# Editing a minibinder against an ArsR/SmtB family regulator

The target is a metalloregulator ArsR/SmtB family transcription factor from Aggregatilinea.

Target sequence: MPTTPLTLSDPHPASAARRTSCSSRDTTLHLTADEADRFAALSKTLGHPVRVQIVDLLSRYGGDVCVCDIERHFDLTQPTISHHLKVLREAGLIDAEQRGLWIYYQLRPGTLDGLRDWLDHLK

Starting binder: NLEGMSLAELYELALEASSDLFYRIVSAIDSGASPEEIERLREERRKTQEEFARLIEEAEAAQ

This is the structural model for those sequences.
Amino acid sequence: MPTTPLTLSDPHPASAARRTSCSSRDTTLHLTADEADRFAALSKTLGHPVRVQIVDLLSRYGGDVCVCDIERHFDLTQPTISHHLKVLREAGLIDAEQRGLWIYYQLRPGTLDGLRDWLDHLK
Amino acid sequence: NLEGMSLAELYELALEASSDLFYRIVSAIDSGASPEEIERLREERRKTQEEFARLIEEAEAAQ
């Protein structure tokens, strides 16, 4: 079930546009609202140690990892695993492939690139 | 083919056999084994999983 959508009320004060007098340089470059929403959602998704560990496992062995492997590796019950995988999948971080009775997972490439690049800028 | 096994016993054997092969694949990847050796292990796992899936389906149908 989806949580409440991100409804960031952005009560930015009405600052005079003329306060930034340099018209030939846009030095106020910053995250767009969409980027901030995306990075916040990804950060929330990764805000659980089990999900961090699942992402790390899939980064190393994706395509060879089924749900049974996750259960045994982390000593987690199937309902707990299903919950975390659902959260990761709905955030667009992982893809599932069913092979008979087994479901395999892998990371979706590129989905964390923007967050990684932004975090590097914060150093 | 294991006659007389319960459905629960078949699931447990399937998990054990698949997990053994998973860790063999992990070990091969981590040690830098050839792509051919890794694919051989993947094929062995696939065949094992398919065989247990068939046995489980047959046991469910007999219920």
């Amino acid at each position: 079930m989806p949580t409440t959508p991100l409804t960031l009320s952005d009560p930015h004060p009405a600052s005079a546009a003329r306060r930034t007098s340099c018209s030939s340089r846009d030095t106020t470059l910053h995250l767009t609202a969409d980027e901030a929403d995306r990075f916040a959602a990804l950060s929330k998704t990764l805000g659980h140690p089990v999900r961090v560990q699942i992402v790390d496992l899939l980064s190393r062995y994706g395509g060879d990892v089924c749900v049974c492997d996750i259960e045994r590796h982390f000593d987690l019950t199937q309902p707990t695993i299903s919950h975390h995988l659902k959260v990761l999948r709905e955030a667009g971080l992982i893809d599932a492939e069913q092979r008979g009775l087994w479901i395999y997972y892998q990371l979706r490439p590129g989905t964390l690139d923007g967050l990684r690049d932004w975090l590097d800028h914060l150093k | 083919n294991l006659e007389g096994m319960s459905l629960a016993e078949l699931y447990e054997l399937a998990l054990e056999a698949s997990s053994d092969l998973f860790y063999r694949i992990v070990s091969a990847i981590d040690s830098g084994a050839s792509p051919e050796e890794i694919e051989r292990l993947r094929e062995e796992r696939r065949k094992t999983q398919e065989e247990f899936a068939r046995l489980i389906e047959e046991a469910e149908a007999a219920q």

All structures and binding effects here are computed predictions, not experimental measurements.

## Round 1: E16->D

What does shortening an acidic side chain in the binder's first helix do? Computed binding goes down sharply. E16 only grazes target R72, yet the D16 variant cannot be placed reliably on the target. So faint a contact does not explain the drop. The starting design remains the reference, the best design so far.

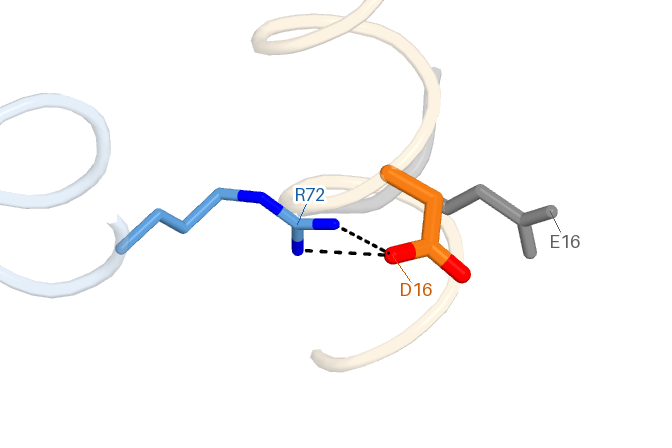
E16->D near target R72, with the old side chain gray, the new one orange and the target blue. These views use one predicted model apiece and draw its polar contacts as dashes; some don't hold up in repeat predictions, and the text doesn't count them.

## Round 2: L15->Q

How does a polar replacement for this first-helix leucine fare? It is predicted to improve binding. Both side chains rest against target C68, and binder S19 loses its hydrogen bond to target R72, so the contacts leave the gain unexplained. Q15 joins the reference.

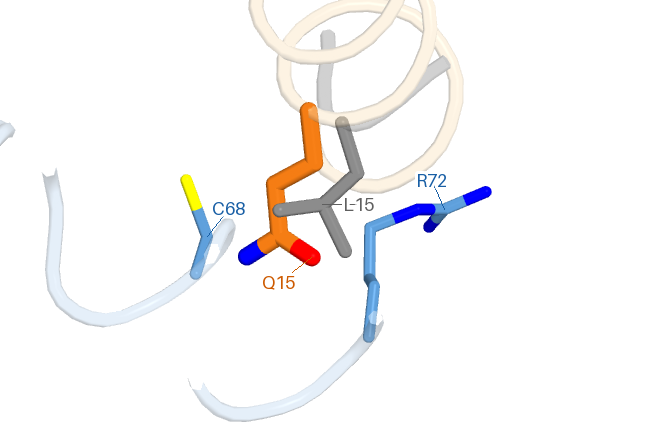
L15->Q with target C68 and R72.

## Round 3: I56->Q

And the same kind of edit in the second helix? This is predicted to weaken binding. Q56 still touches target L101, but a polar amide is probably a poorer partner for leucine than isoleucine's hydrocarbon. I56 stays.

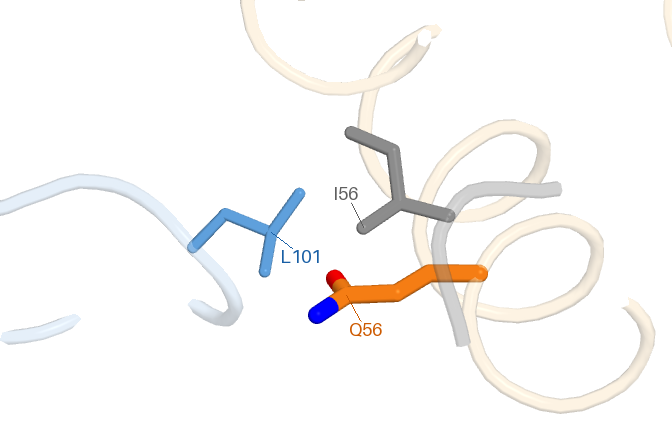
I56->Q beside target L101.

## Round 4: A53->D

What follows from adding a carboxylate to the second helix? Computed binding goes up. A53 simply lies against target L101. D53 keeps that contact and adds hydrogen bonds to the L101 backbone and target W102, which plausibly anchor this loop. D53 is carried forward.

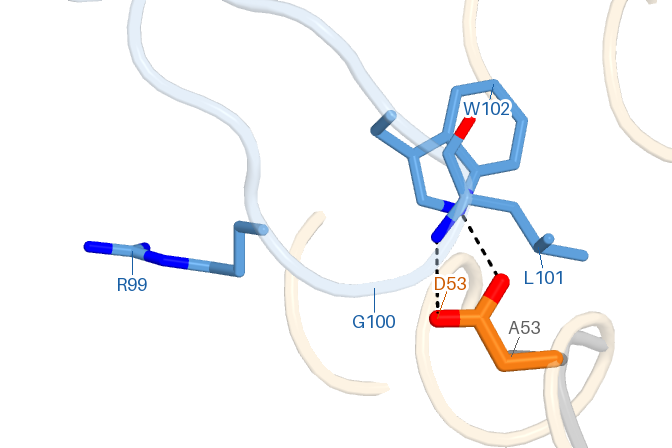
A53->D with target R99, G100, L101 and W102.

## Round 5: S18->D, I25->E, R42->N

How does the binder respond to three edits that make it more negative? They are predicted to impair binding severely, leaving no dependable pose. In the reference, S18 touches target W102, while I25 and R42 meet target D64, R42 through a salt bridge. Removing that positive charge and putting an acid near D64 could both be costly, but the effects cannot be separated. None is kept.

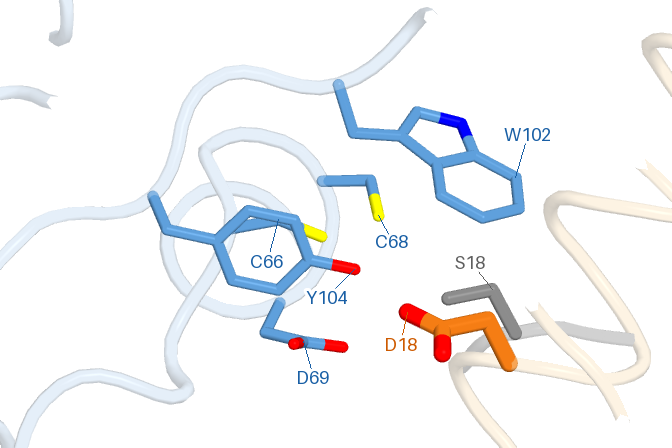
S18->D with target C66, C68, D69, W102 and Y104.

## Round 6: Q49->N

What if this second-helix amide becomes one carbon shorter? Computed binding falls steeply. Q49 lies against target W102 and Y104, hydrogen bonding to Y104 and, through its own backbone, to W102. N49 loses the backbone bond and the packing against Y104, and binder Q15 leaves target C68. Glutamine's reach seems to matter, and Q49 stays.

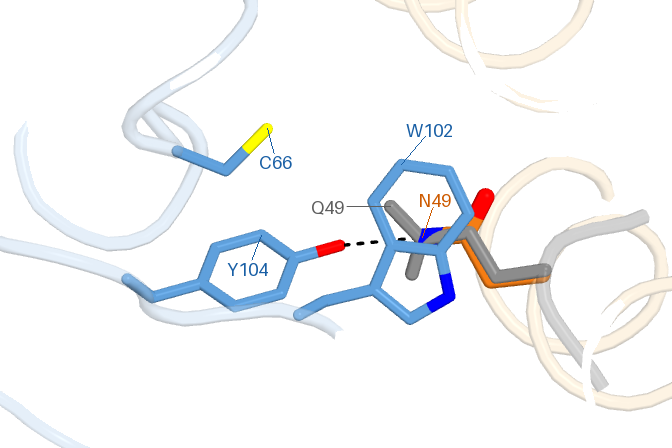
Q49->N with target C66, W102 and Y104.

## Round 7: D30->H

How does histidine compare with aspartate late in the first helix? It is expected to hurt. H30 preserves the hydrogen bond to target Y61 but not the close packing. Binder F22 gains contact with Y61 while I25 loses target D64, suggesting that the ring shifts the helix's fit. D30 is retained.

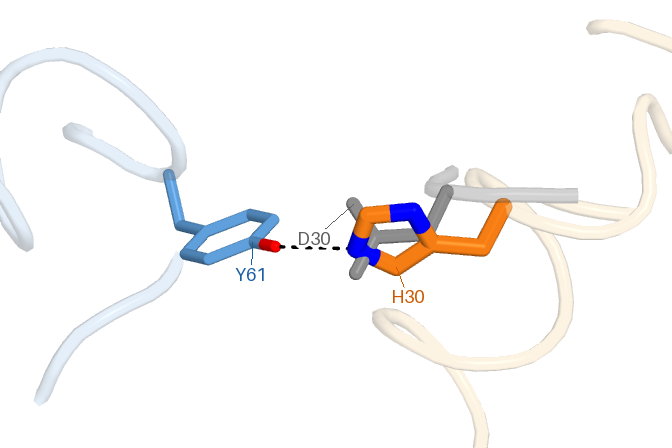
D30->H beside target Y61.

## Round 8: A8->P

What does proline do near the start of the first helix? Computed binding is essentially unchanged. Neither residue makes lasting contact with the target, and a helix's first turn often tolerates proline. The reference keeps A8.

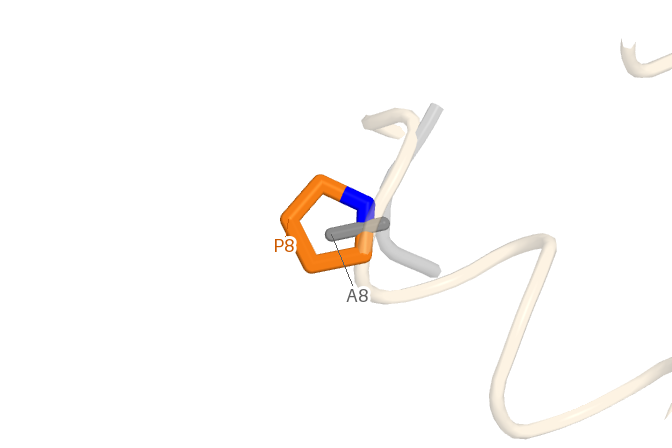
A8->P, with no target residue close enough to draw.

## Round 9: S19->H, Q49->H, D53->T

What comes of two histidines and a threonine together? The set is predicted to diminish binding. H19 keeps serine's contact with target R72 and adds packing and a hydrogen bond with target D69. However, H49 lacks the backbone bond to target W102, and T53 loses both of aspartate's hydrogen bonds, to L101 and W102. Those losses may outweigh the gain, and the set is dropped.

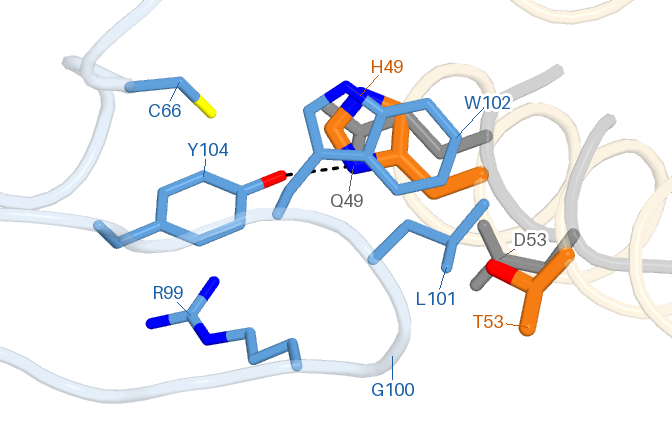
Q49->H and D53->T with target L101, W102 and Y104.

## Round 10: Q15->R, V26->Q, Q49->E

Do three replacements for uncharged residues shift the balance? Computed binding goes down. R15 trades steady contact with target C68 for glancing touches on C68, E71, Q78 and W102, and E49 loses the backbone bond to W102. Q26 adds a hydrogen bond to target Y61, and binder F22 and R45 gain contacts with Y61 and Y104 respectively, but apparently these do not compensate. The reference stands.

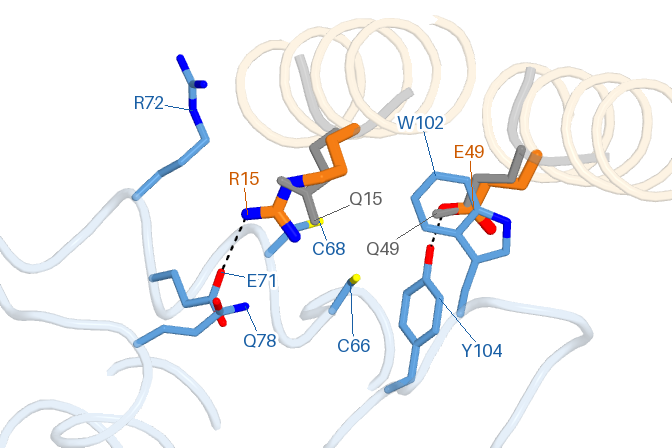
Q49->E and Q15->R with target C68, E71, Q78, W102 and Y104.

## Round 11: Q15->D, R42->Y, Q49->V

What about this combination across both helices? It is predicted to weaken binding greatly, and the binder's placement becomes uncertain. Tyrosine cannot reproduce R42's salt bridge to target D64, valine cannot make Q49's side-chain bond to target Y104, and D15 puts a charge where Q15 meets target C68. Any could contribute, and all are discarded.

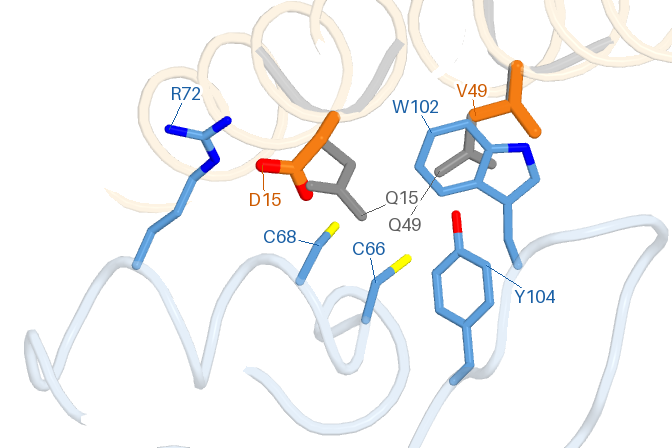
Q49->V and Q15->D, laid onto the earlier design's pose, with target C68, W102 and Y104.

## Round 12: E12->D, Q15->I, I29->G

How do these first-helix edits fare? They are expected to hurt considerably. Position 12 has no steady contact either way, and I15 still meets target C68. G29 loses isoleucine's contact with target Y61, binder D30 also lets go of Y61, and I25 leaves target D64. New contacts from binder S19 and F22 seem insufficient. Glycine, which lacks a side chain and destabilizes helices, is the likeliest cause, though not an isolated one. Nothing is adopted.

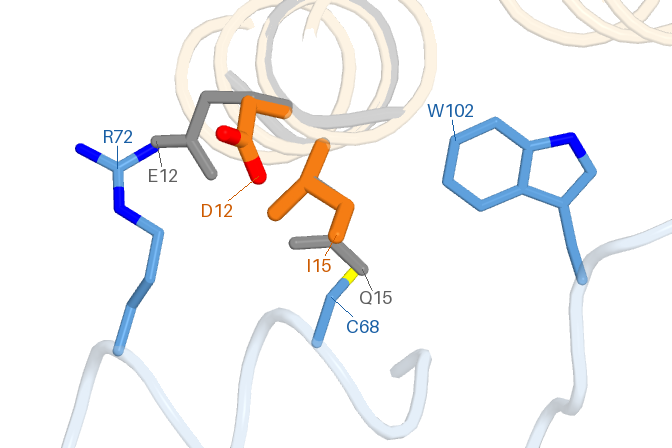
Q15->I and E12->D with target C68, R72 and W102.

## Round 13: S19->H, E37->T, E51->F

What happens when S19->H returns with different partners? The trio is predicted to boost binding. H19 again lies against target D69 and R72 and hydrogen bonds to D69, this time with binder Q49 and D53 in place. Positions 37 and 51, in the second helix, have no steady target contact before or after. H19 is the most direct explanation, but removing two negative charges could also matter. All three enter the reference.

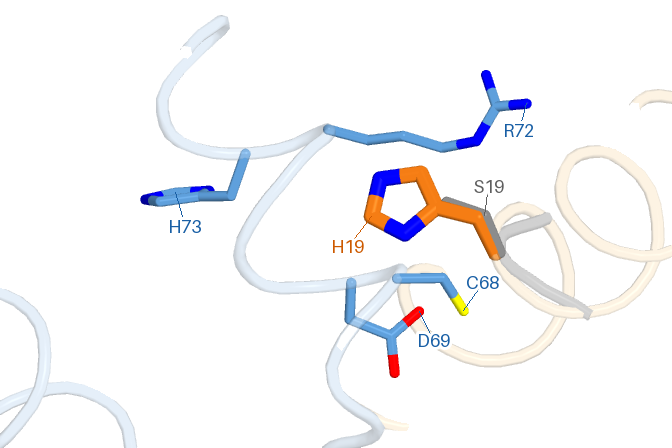
S19->H with target C68, D69, R72 and H73.

## Round 14: E16->D

How does round 1's edit behave in the current reference? Computed binding holds about level. D16 turns a faint touch on target R72 into a salt bridge, without evident benefit. The contrast with round 1 suggests that this edit's effect depends on the rest of the binder. E16 stays.

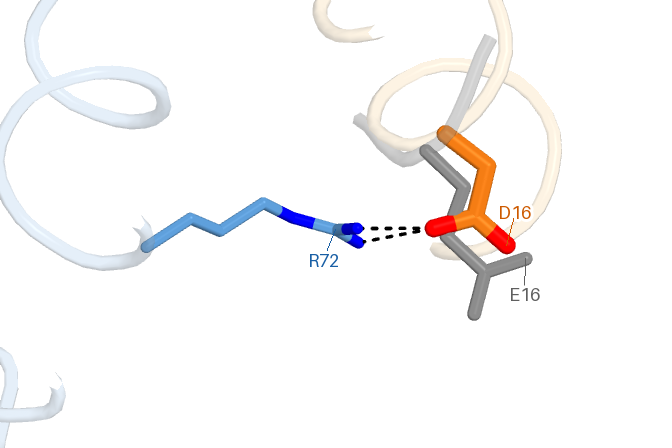
E16->D beside target R72.

## Round 15: S31->T

Does an extra methyl group at the end of the first helix matter? It is predicted to leave binding much the same. Neither side chain steadily engages the target, so S31 remains.

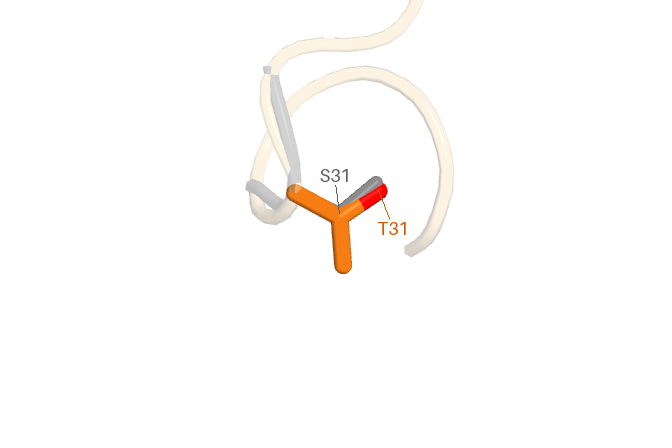
S31->T, with no target residue near enough to show.

## Round 16: E16->V, Y23->K, V26->L

What results from these three edits along the first helix? Computed binding drops markedly. V16, like E16, only brushes target R72, while K23 loses tyrosine's hydrogen bond to target H73. The larger L26 reaches target L57 as well as Y61, and binder H19 and F22 gain contacts. But F22 and I25 leave target D64, and D30 loses its bond to Y61. The helix appears to settle less favorably, with no single edit clearly responsible. The reference is unchanged.

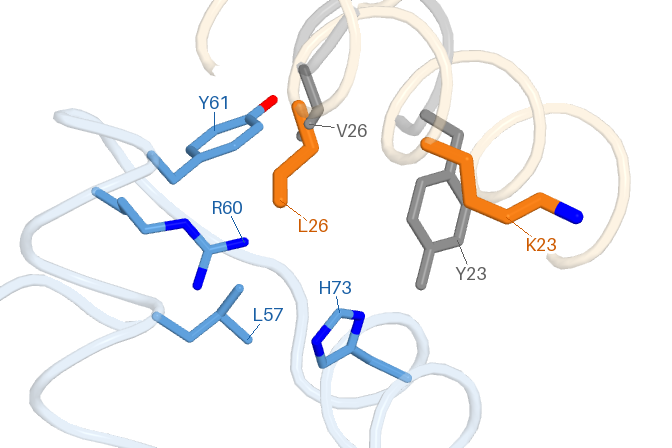
V26->L and Y23->K with target L57, R60, Y61 and H73.

## Round 17: R45->I

What if this second-helix arginine becomes hydrophobic? The edit is predicted to impair binding drastically, with no reliable pose remaining. R45 forms a salt bridge with target D69 and a hydrogen bond to the backbone of target D64. Isoleucine's side chain can do neither, which likely explains the loss. R45 stays.

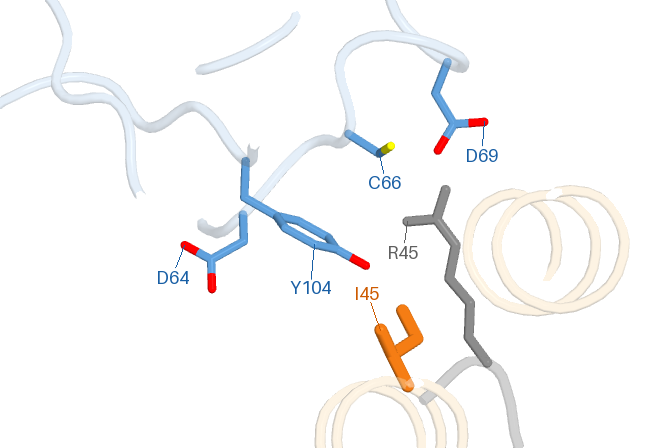
R45->I with target D64, C66, D69 and Y104.

## The resulting design

The best design is the reference from round 13, carrying L15->Q, S19->H, E37->T, E51->F and A53->D. It is predicted to bind far better than the start, with a confidently modelled interface.

Final binder: NLEGMSLAELYELAQEASHDLFYRIVSAIDSGASPETIERLREERRKTQEFFDRLIEEAEAAQ

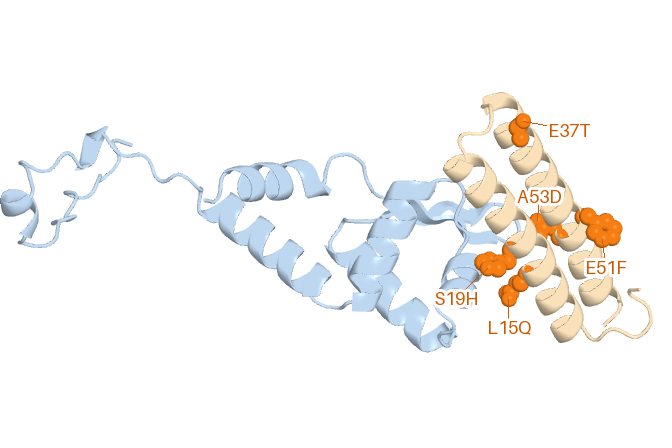
The final complex, with the target pale blue, the binder pale orange and side chains that differ from the start as orange spheres.

## What this target wants from a binder

The predictions favor positive charge facing target D64 and D69, supplied by binder R42 and R45, with the evidence clearest for R45. Binder F22 and I25 pack against the same region. Histidine at 19 adds a bond to D69, although it was never tried alone.

Around target L101, W102 and Y104, they favor glutamine's full length at binder position 49, a hydrogen-bonding aspartate at 53 and a hydrophobic side chain at 56. Target Y61 is met by the nonpolar V26 and I29 and the hydrogen-bonding D30, while binder Y23 bonds to target H73. Against target C68, glutamine is preferred to leucine at 15.

The predictions argue against removing the interface arginines, shortening Q49, making 56 polar or putting histidine at 30, and less directly against glycine at 29 or lysine at 23. Extra contacts alone are no guarantee of better computed binding, especially when existing ones are lost.